Client: Which surface of the target, a bacterial DUF4326 domain-containing protein, does this nanobody cover?

Target: MNNVLILYPKLFNCYSKFSRKVLKITSSLGAATLVYPDDPNGLIEKFCEESSGKMTNKEFPNWTPDDITHAIIFDDGEEFIEETERLKESKKPLRLIGICITRVINIKTETEYQSEKSTPIYEYIGRGSYWGNPYSMFEEGEDREEVIRKYKYDFDFEKFPNKEKSEVYKLAGKRLGCFCKPQACHGDVLADFLNSWDDGK

Starting binder: EVQLVESGGGLVQPGGSLRLSCAASDYTFSIIEVGWYRQAPGKGREFVAAIFLFGGTEYADSVKGRFTISRDNSKNTVYLQMNSLRAEDTAVYYCAALRADDEYKIYWGQGTQVTVSS

Predicted structure:
Amino acid sequence: MNNVLILYPKLFNCYSKFSRKVLKITSSLGAATLVYPDDPNGLIEKFCEESSGKMTNKEFPNWTPDDITHAIIFDDGEEFIEETERLKESKKPLRLIGICITRVINIKTETEYQSEKSTPIYEYIGRGSYWGNPYSMFEEGEDREEVIRKYKYDFDFEKFPNKEKSEVYKLAGKRLGCFCKPQACHGDVLADFLNSWDDGK
Amino acid sequence: EVQLVESGGGLVQPGGSLRLSCAASDYTFSIIEVGWYRQAPGKGREFVAAIFLFGGTEYADSVKGRFTISRDNSKNTVYLQMNSLRAEDTAVYYCAALRADDEYKIYWGQGTQVTVSS
């Protein structure tokens, strides 16, 4: 009986990469049960639906190494450190799949990022920056949702006047600094796009 | 609450200069952007200039090369230096600020009158 634990971060939302990696790893197992404490984006459920009955899904919030035969972790280097170490100690077969997760952060609370506008791991995206939202609630008389919607439209349809959409890939895996979080902001447009993007790896 | 106090308006001849000031209680990370806007009689309020958290600036096309926005952190004050003034610059000038705790909420000053007339 093959019980395959799958862990992936909520921010990871790329089904094509998910399905490619899981299929490749599980191809020799035949029928198996996919076990998970959470399926925040429905990726596991969708994979099981497309498996023509080969894979079943089982939500198991309180799993232990004794409940599983194999583990797959989509690893951003941050979220599943404790689980990874527990599984290594149990000597269960474990596959770590490296992923890049782009996160919007509030630099008022994460103060280590306040001194620089751009580093290999960080980009300031607030007003006045290269990726800042040009729409102002004053001129539009609009609320937060409307100015973010306008930003999303310009990004989705390549309407930014001084940059190409393809430049966004330079932000992949970075922390994007703003003052909005935990409220919605334009940085969510960039992060959601990048976290659903299949990097082909 | 951020309080904005404008000063420096007045009457000036064409080609003259004025320096507007906007004093605020806090220009640290609590304020992301300070801008100047203006409103002429019978017209809508229009953007003039802005200075951002890390010192970048932006200007309306109609004032580029003539107006300079700057900040003095020791005095918690933003300035608008207006040179080569023209009749069409006549307006009430407003200081506006965006705060870090709600970067979509605009705080306005009361306005200061600038009149360019011979």

Consultant: Mostly loops, which present the target's greasy M137, F138 and F179 and its charged R127. The structures and outcomes I describe are computed predictions, plausible but unverified by measurement. Numbering runs sequentially along each chain, without an antibody scheme. Each variant is compared with the reference, the best design so far.

Client: Binder R99, in CDR3, has no steady target contact. Is R99->D a help, a hindrance, or neither?

Consultant: Neither, by prediction, so the reference stays. D99 grazes target F179. Binder E103 gains contact with F179 while F29 and A100 lose it, which may even out.

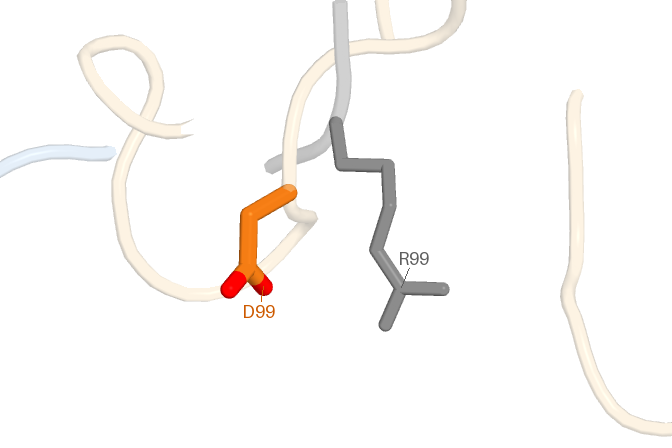
R99->D, old side chain gray and new orange, with no target residue (blue in other close-ups) near enough to draw. In every panel, a dashed line is a polar contact in that particular model; the text goes by what most predictions agree on, which may be fewer bonds.

Client: Binder F52, in CDR2, lies against target R127 and G128. Does the F52->I variant bind less or more avidly?

Consultant: Far less avidly, the prediction says. No reliable binding arrangement emerges. A branched side chain probably cannot replace a flat ring against arginine and the exposed glycine backbone.

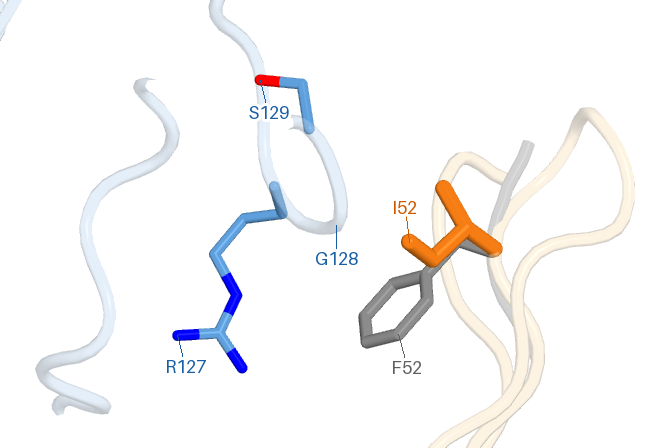
F52->I laid onto the earlier pose, with target R127, G128 and S129.

Client: Would binding be better or worse with F52->W at that same patch?

Consultant: Much worse, as modelled, again without a dependable placement. Being aromatic seems insufficient, and tryptophan may be too bulky. F52 stays.

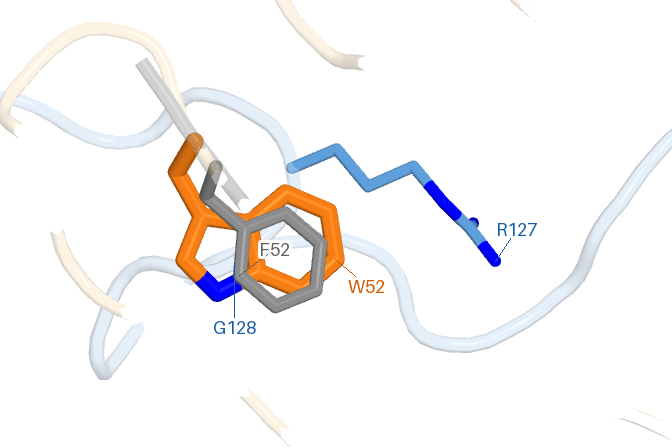
F52->W beside target R127 and G128.

Client: Binder I106, in CDR3, rests on target F138. Does I106->P make a weaker binder?

Consultant: A stronger one is predicted, and it becomes the reference. P106 touches both target M137 and F138, and binder E103 gains contact with target F179. Proline's compact ring may suit this greasy patch while stiffening the loop.

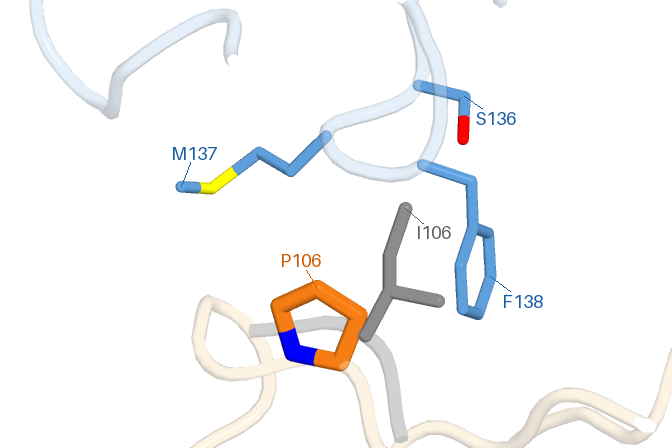
I106->P beside target S136, M137 and F138.

Client: Claim: P106->M, replacing that proline on target M137 and F138, leaves binding about equal. True or false?

Consultant: False; predicted binding is worse, so proline stays. M106 keeps only F138, and binder Y37 and A96 lose their hold on that ring. A long, flexible chain may unsettle the cluster around it.

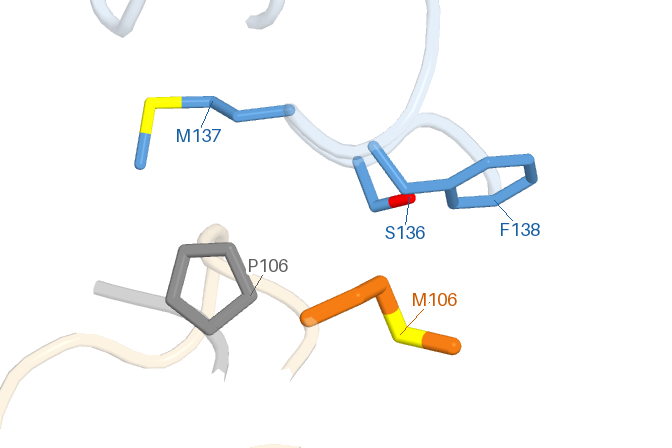
P106->M beside target S136, M137 and F138.

Client: Binder F52 covers target R127 and G128, and A96 in CDR3 meets target F138. What is your verdict on F52->W with A96->I?

Consultant: A large predicted hindrance, so neither is kept. Both residues retain their partners, and target R127 even gains contacts, so the contacts don't explain it. Tryptophan fares badly alone, but isoleucine's share is unknown.

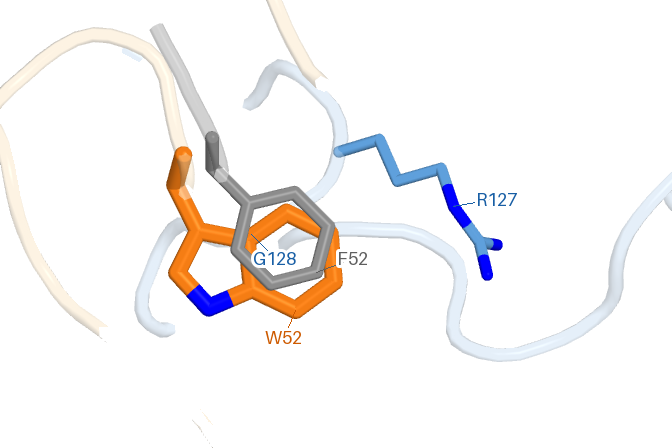
F52->W from this pair, with target R127 and G128.

Client: Binder A100, in CDR3, touches target F179. Is binding less or more avid with A100->M?

Consultant: More avid, as computed, and this is the new reference. M100 still meets F179, and its longer nonpolar chain plausibly covers the ring better. Binder Y104 also gains a hydrogen bond to target N133.

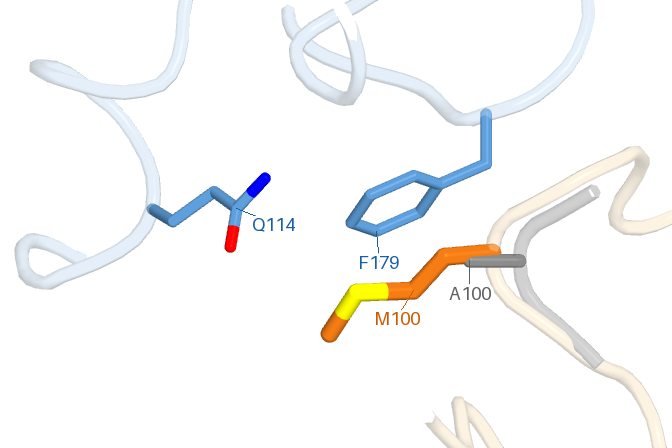
A100->M beside target Q114 and F179.

Client: Binder Y104, in CDR3, nestles among target M137, R144, V147, I148, C180 and C185, hydrogen bonding to N133 and H186. Better or worse after Y104->G?

Consultant: Far worse, by prediction, so tyrosine stays. Glycine only brushes M137, and binder E103 loses its hydrogen bonds to the backbone of target F179. A new salt bridge from binder D101 to target K108 apparently cannot repay emptying the pocket.

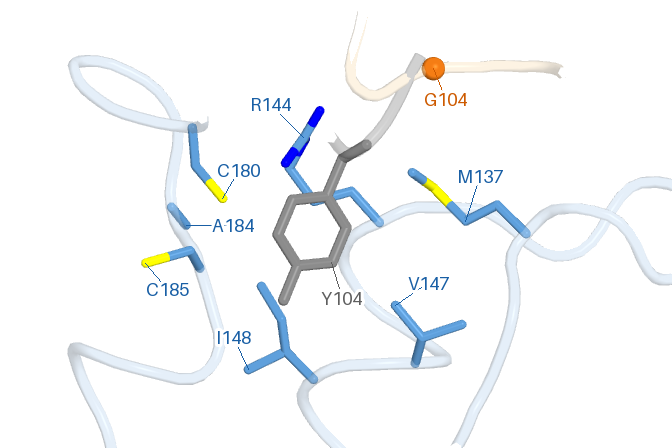
Y104->G among target M137, R144, V147, I148, C180 and C185.

Client: Binder F54, in CDR2, leans on target K117 and Y124, and P106 on target M137 and F138. Do F54->L and P106->T together weaken binding?

Consultant: Yes, greatly, as modelled, and both are dropped. The variant finds no convincing position on the target. Losing an aromatic face and a rigid ring may loosen both patches, but the effects cannot be separated.

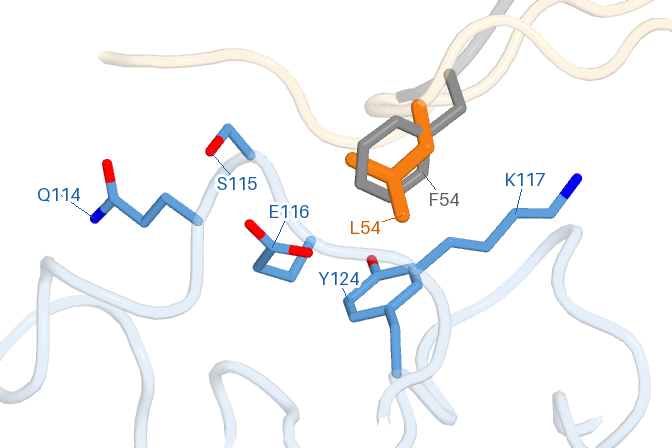
F54->L beside target Q114, S115, E116, K117 and Y124.

Client: In the binder's CDR2, L53 touches target Y124 and F179, while E58 has no lasting partner. Claim: L53->Y with E58->K binds about as well as the reference. True or false?

Consultant: False; it is predicted to bind better, and both swaps carry forward. Y53 keeps those contacts and adds a hydrogen bond to the backbone of target Q114. Binder F29 and E33 gain packing against target K108 and R127, respectively. Tyrosine offers both a ring and a hydroxyl, a plausible advantage. K58 still has no steady contact but changes the charge, so neither swap earns sole credit.

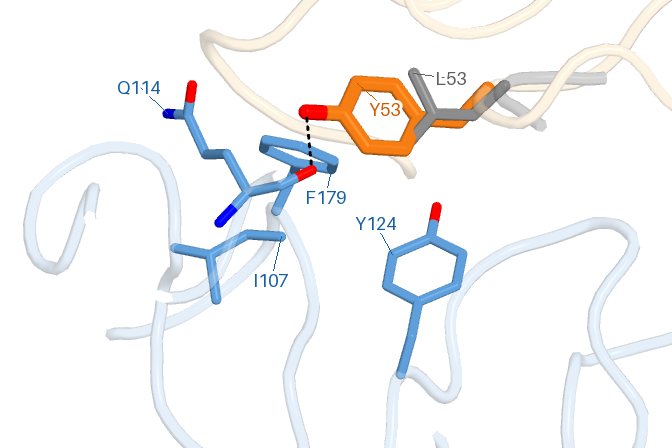
L53->Y beside target I107, Q114, Y124 and F179.

Client: Binder F52 sits on target R127 and G128, and M100 on target F179. Is F52->A with M100->A a help, a hindrance, or neither?

Consultant: A major hindrance, by prediction, so the reference holds. A52 hardly reaches its partners, A100 still meets F179, and binder Y53 loses its bond to target Q114. Both swaps remove surface, and both probably contribute.

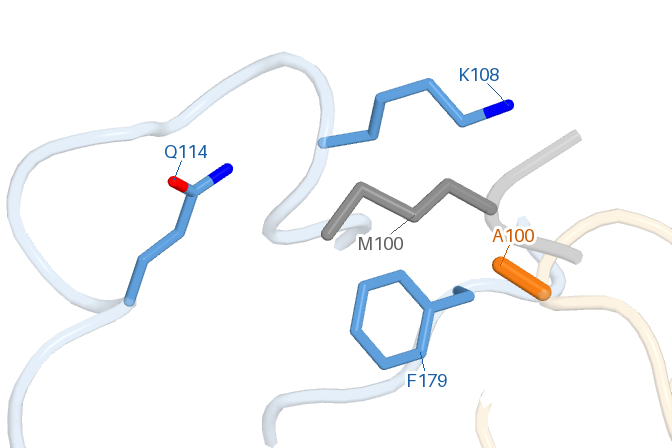
M100->A beside target K108, Q114 and F179.

Client: In the binder's CDR3, A96 touches target F138, while E103 lies against target F179 and hydrogen bonds to its backbone. Less or more avid with A96->S and E103->H?

Consultant: Much less avid, as computed, and neither is kept. S96 still meets F138. H103 touches target F179 and C180 but loses the backbone-to-backbone bond, and binder D102 loses its salt bridge to target R144. A shifted loop or a polar group beside F138 could be responsible.

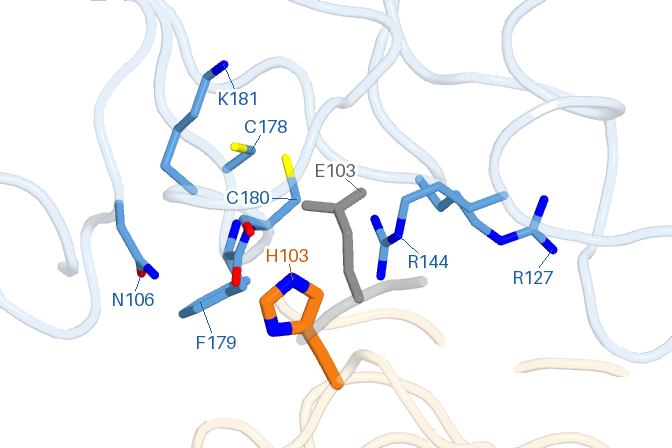
E103->H beside target R127, R144, F179 and C180.

Client: Binder G56, in CDR2, makes no consistent contact. Would binding be better or worse after G56->T?

Consultant: Neither; it is expected to be similar, so glycine stays. Threonine just skims target G128, probably too lightly to matter.

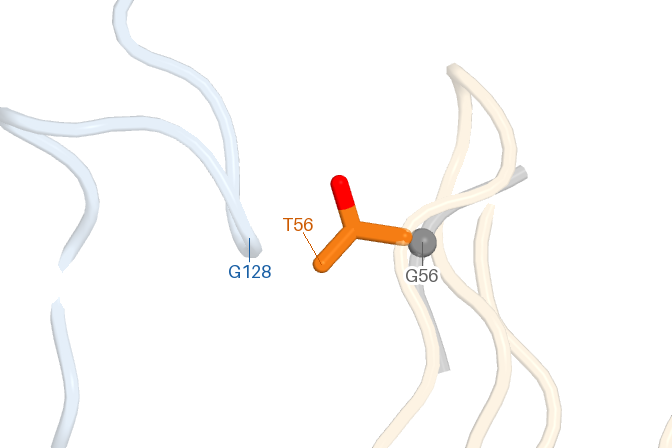
G56->T beside target G128.

Client: In the current reference, binder Y104 fills its pocket and hydrogen bonds to target H186. Does Y104->G weaken this design?

Consultant: Yes, weaker binding is predicted, and the swap is dropped. Glycine merely grazes target M137 and R144, and binder E103 again loses its hydrogen bonds to target F179. The tyrosine may both fill the pocket and brace its neighbor.

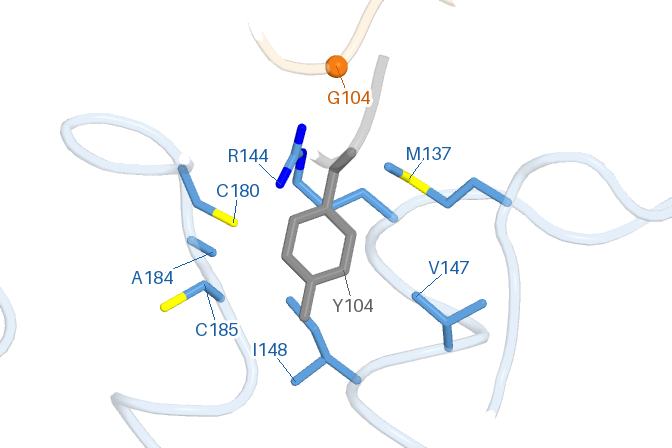
Y104->G with target M137, R144, V147, I148, C180 and C185.

Client: Binder E103 holds target F179, next to Y104 in its pocket. Claim: E103->Q with Y104->E leaves binding about equal. True or false?

Consultant: False; modelled binding is worse, so the reference stands. Q103 keeps some contact with F179 and hydrogen bonds to target R144, but E104 trades the pocket for target Q183, and binder D102's salt bridge goes. A carboxylate likely suits that largely nonpolar pocket poorly, though Q103 may share the blame.

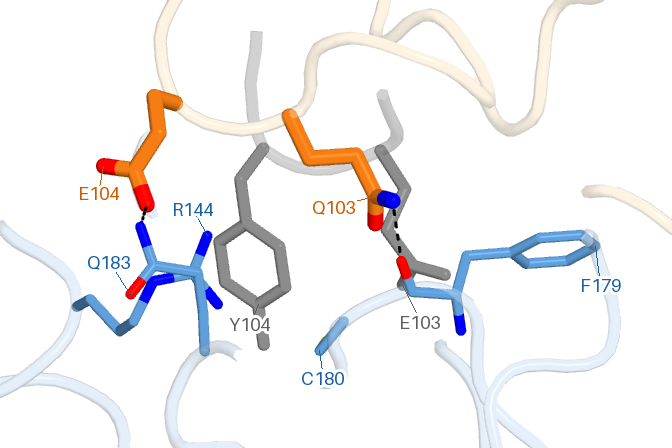
Y104->E and E103->Q, the old binder laid onto the new pose, with target R144, F179, C180 and Q183.

Client: Binder Y53 engages target Q114, Y124 and F179, and D102 in CDR3 pairs with target R144. Your verdict on Y53->L with D102->N?

Consultant: A severe predicted hindrance, and neither carries forward. Leucine keeps Y124 and F179 but has no hydroxyl for Q114, and neutral asparagine scarcely reaches R144. Either lost polar link, or both, could explain it.

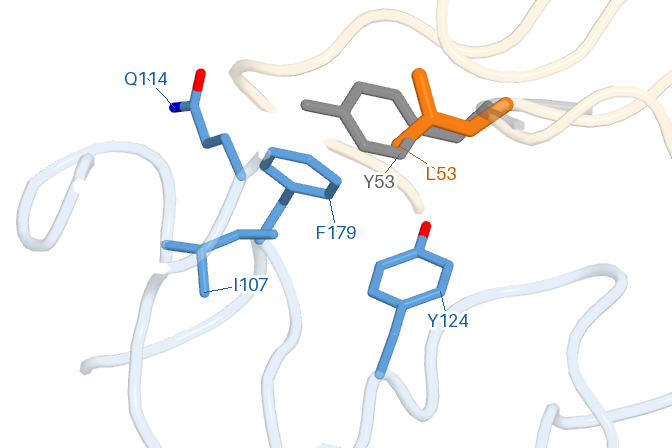
Y53->L beside target I107, Q114, Y124 and F179.

Client: Binder G35, in CDR1, just brushes target F138, and F52 covers target R127 and G128. Less or more avid with G35->L and F52->Y?

Consultant: Less avid, by prediction, so both are dropped. L35 now presses on F138 while binder E33 loses that contact, and Y52 keeps its partners. Crowding near F138 or an awkward hydroxyl is possible, but the contacts don't settle it.

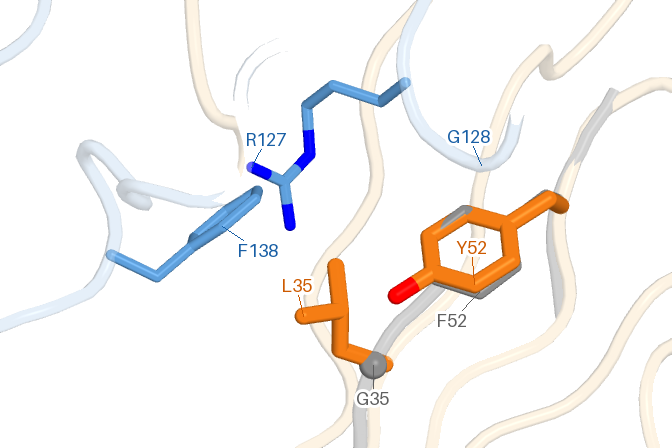
F52->Y and G35->L beside target R127, G128 and F138.

Client: Binder Y104 reaches target V147, I148 and H186 within its pocket. Better or worse after Y104->L?

Consultant: Worse, as computed, so tyrosine stays. Leucine meets only target F179 and C180, and binder D102's salt bridge and E103's backbone pairing disappear. Greasiness alone seems insufficient without tyrosine's reach and hydrogen bonding.

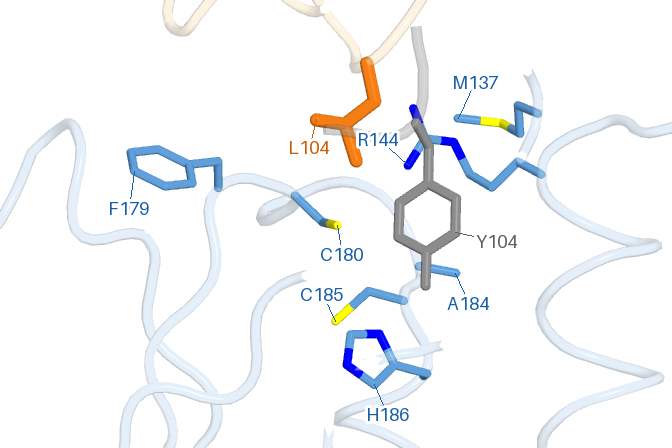
Y104->L among target M137, R144, F179, C180 and H186.

Client: Which design comes out best overall?

Consultant: The one carrying I106->P, A100->M, L53->Y and E58->K. It is predicted to bind far better than the start, with a confidently modelled interface.

Final binder: EVQLVESGGGLVQPGGSLRLSCAASDYTFSIIEVGWYRQAPGKGREFVAAIFYFGGTKYADSVKGRFTISRDNSKNTVYLQMNSLRAEDTAVYYCAALRMDDEYKPYWGQGTQVTVSS

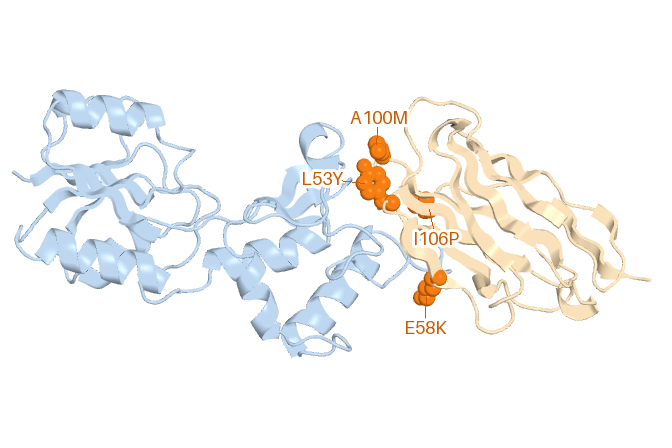
The final complex, target pale blue and binder pale orange, with side chains that differ from the start as orange spheres.

Client: What does this target want from a binder?

Consultant: The predictions favor well-fitted aromatics: phenylalanine at binder position 52 against target R127 and G128, and tyrosine at 104, filling the pocket and bonding to target H186. They also favor nonpolar cover for the target's exposed rings, with methionine at 100 on F179 and proline at 106 on F138 and neighboring M137.

Polar links appear to support that packing: binder Y53 to target Q114, D102 to R144, and E103 to the F179 backbone. Swaps at those positions, like that of binder F54 on target Y124, come only in pairs, so their individual worth is less certain.

The predictions argue against resizing binder F52, putting a small, aliphatic or acidic residue at 104, or replacing P106 with flexible methionine. Positions 56 and 99, on the fringe, appear indifferent to the swaps tried.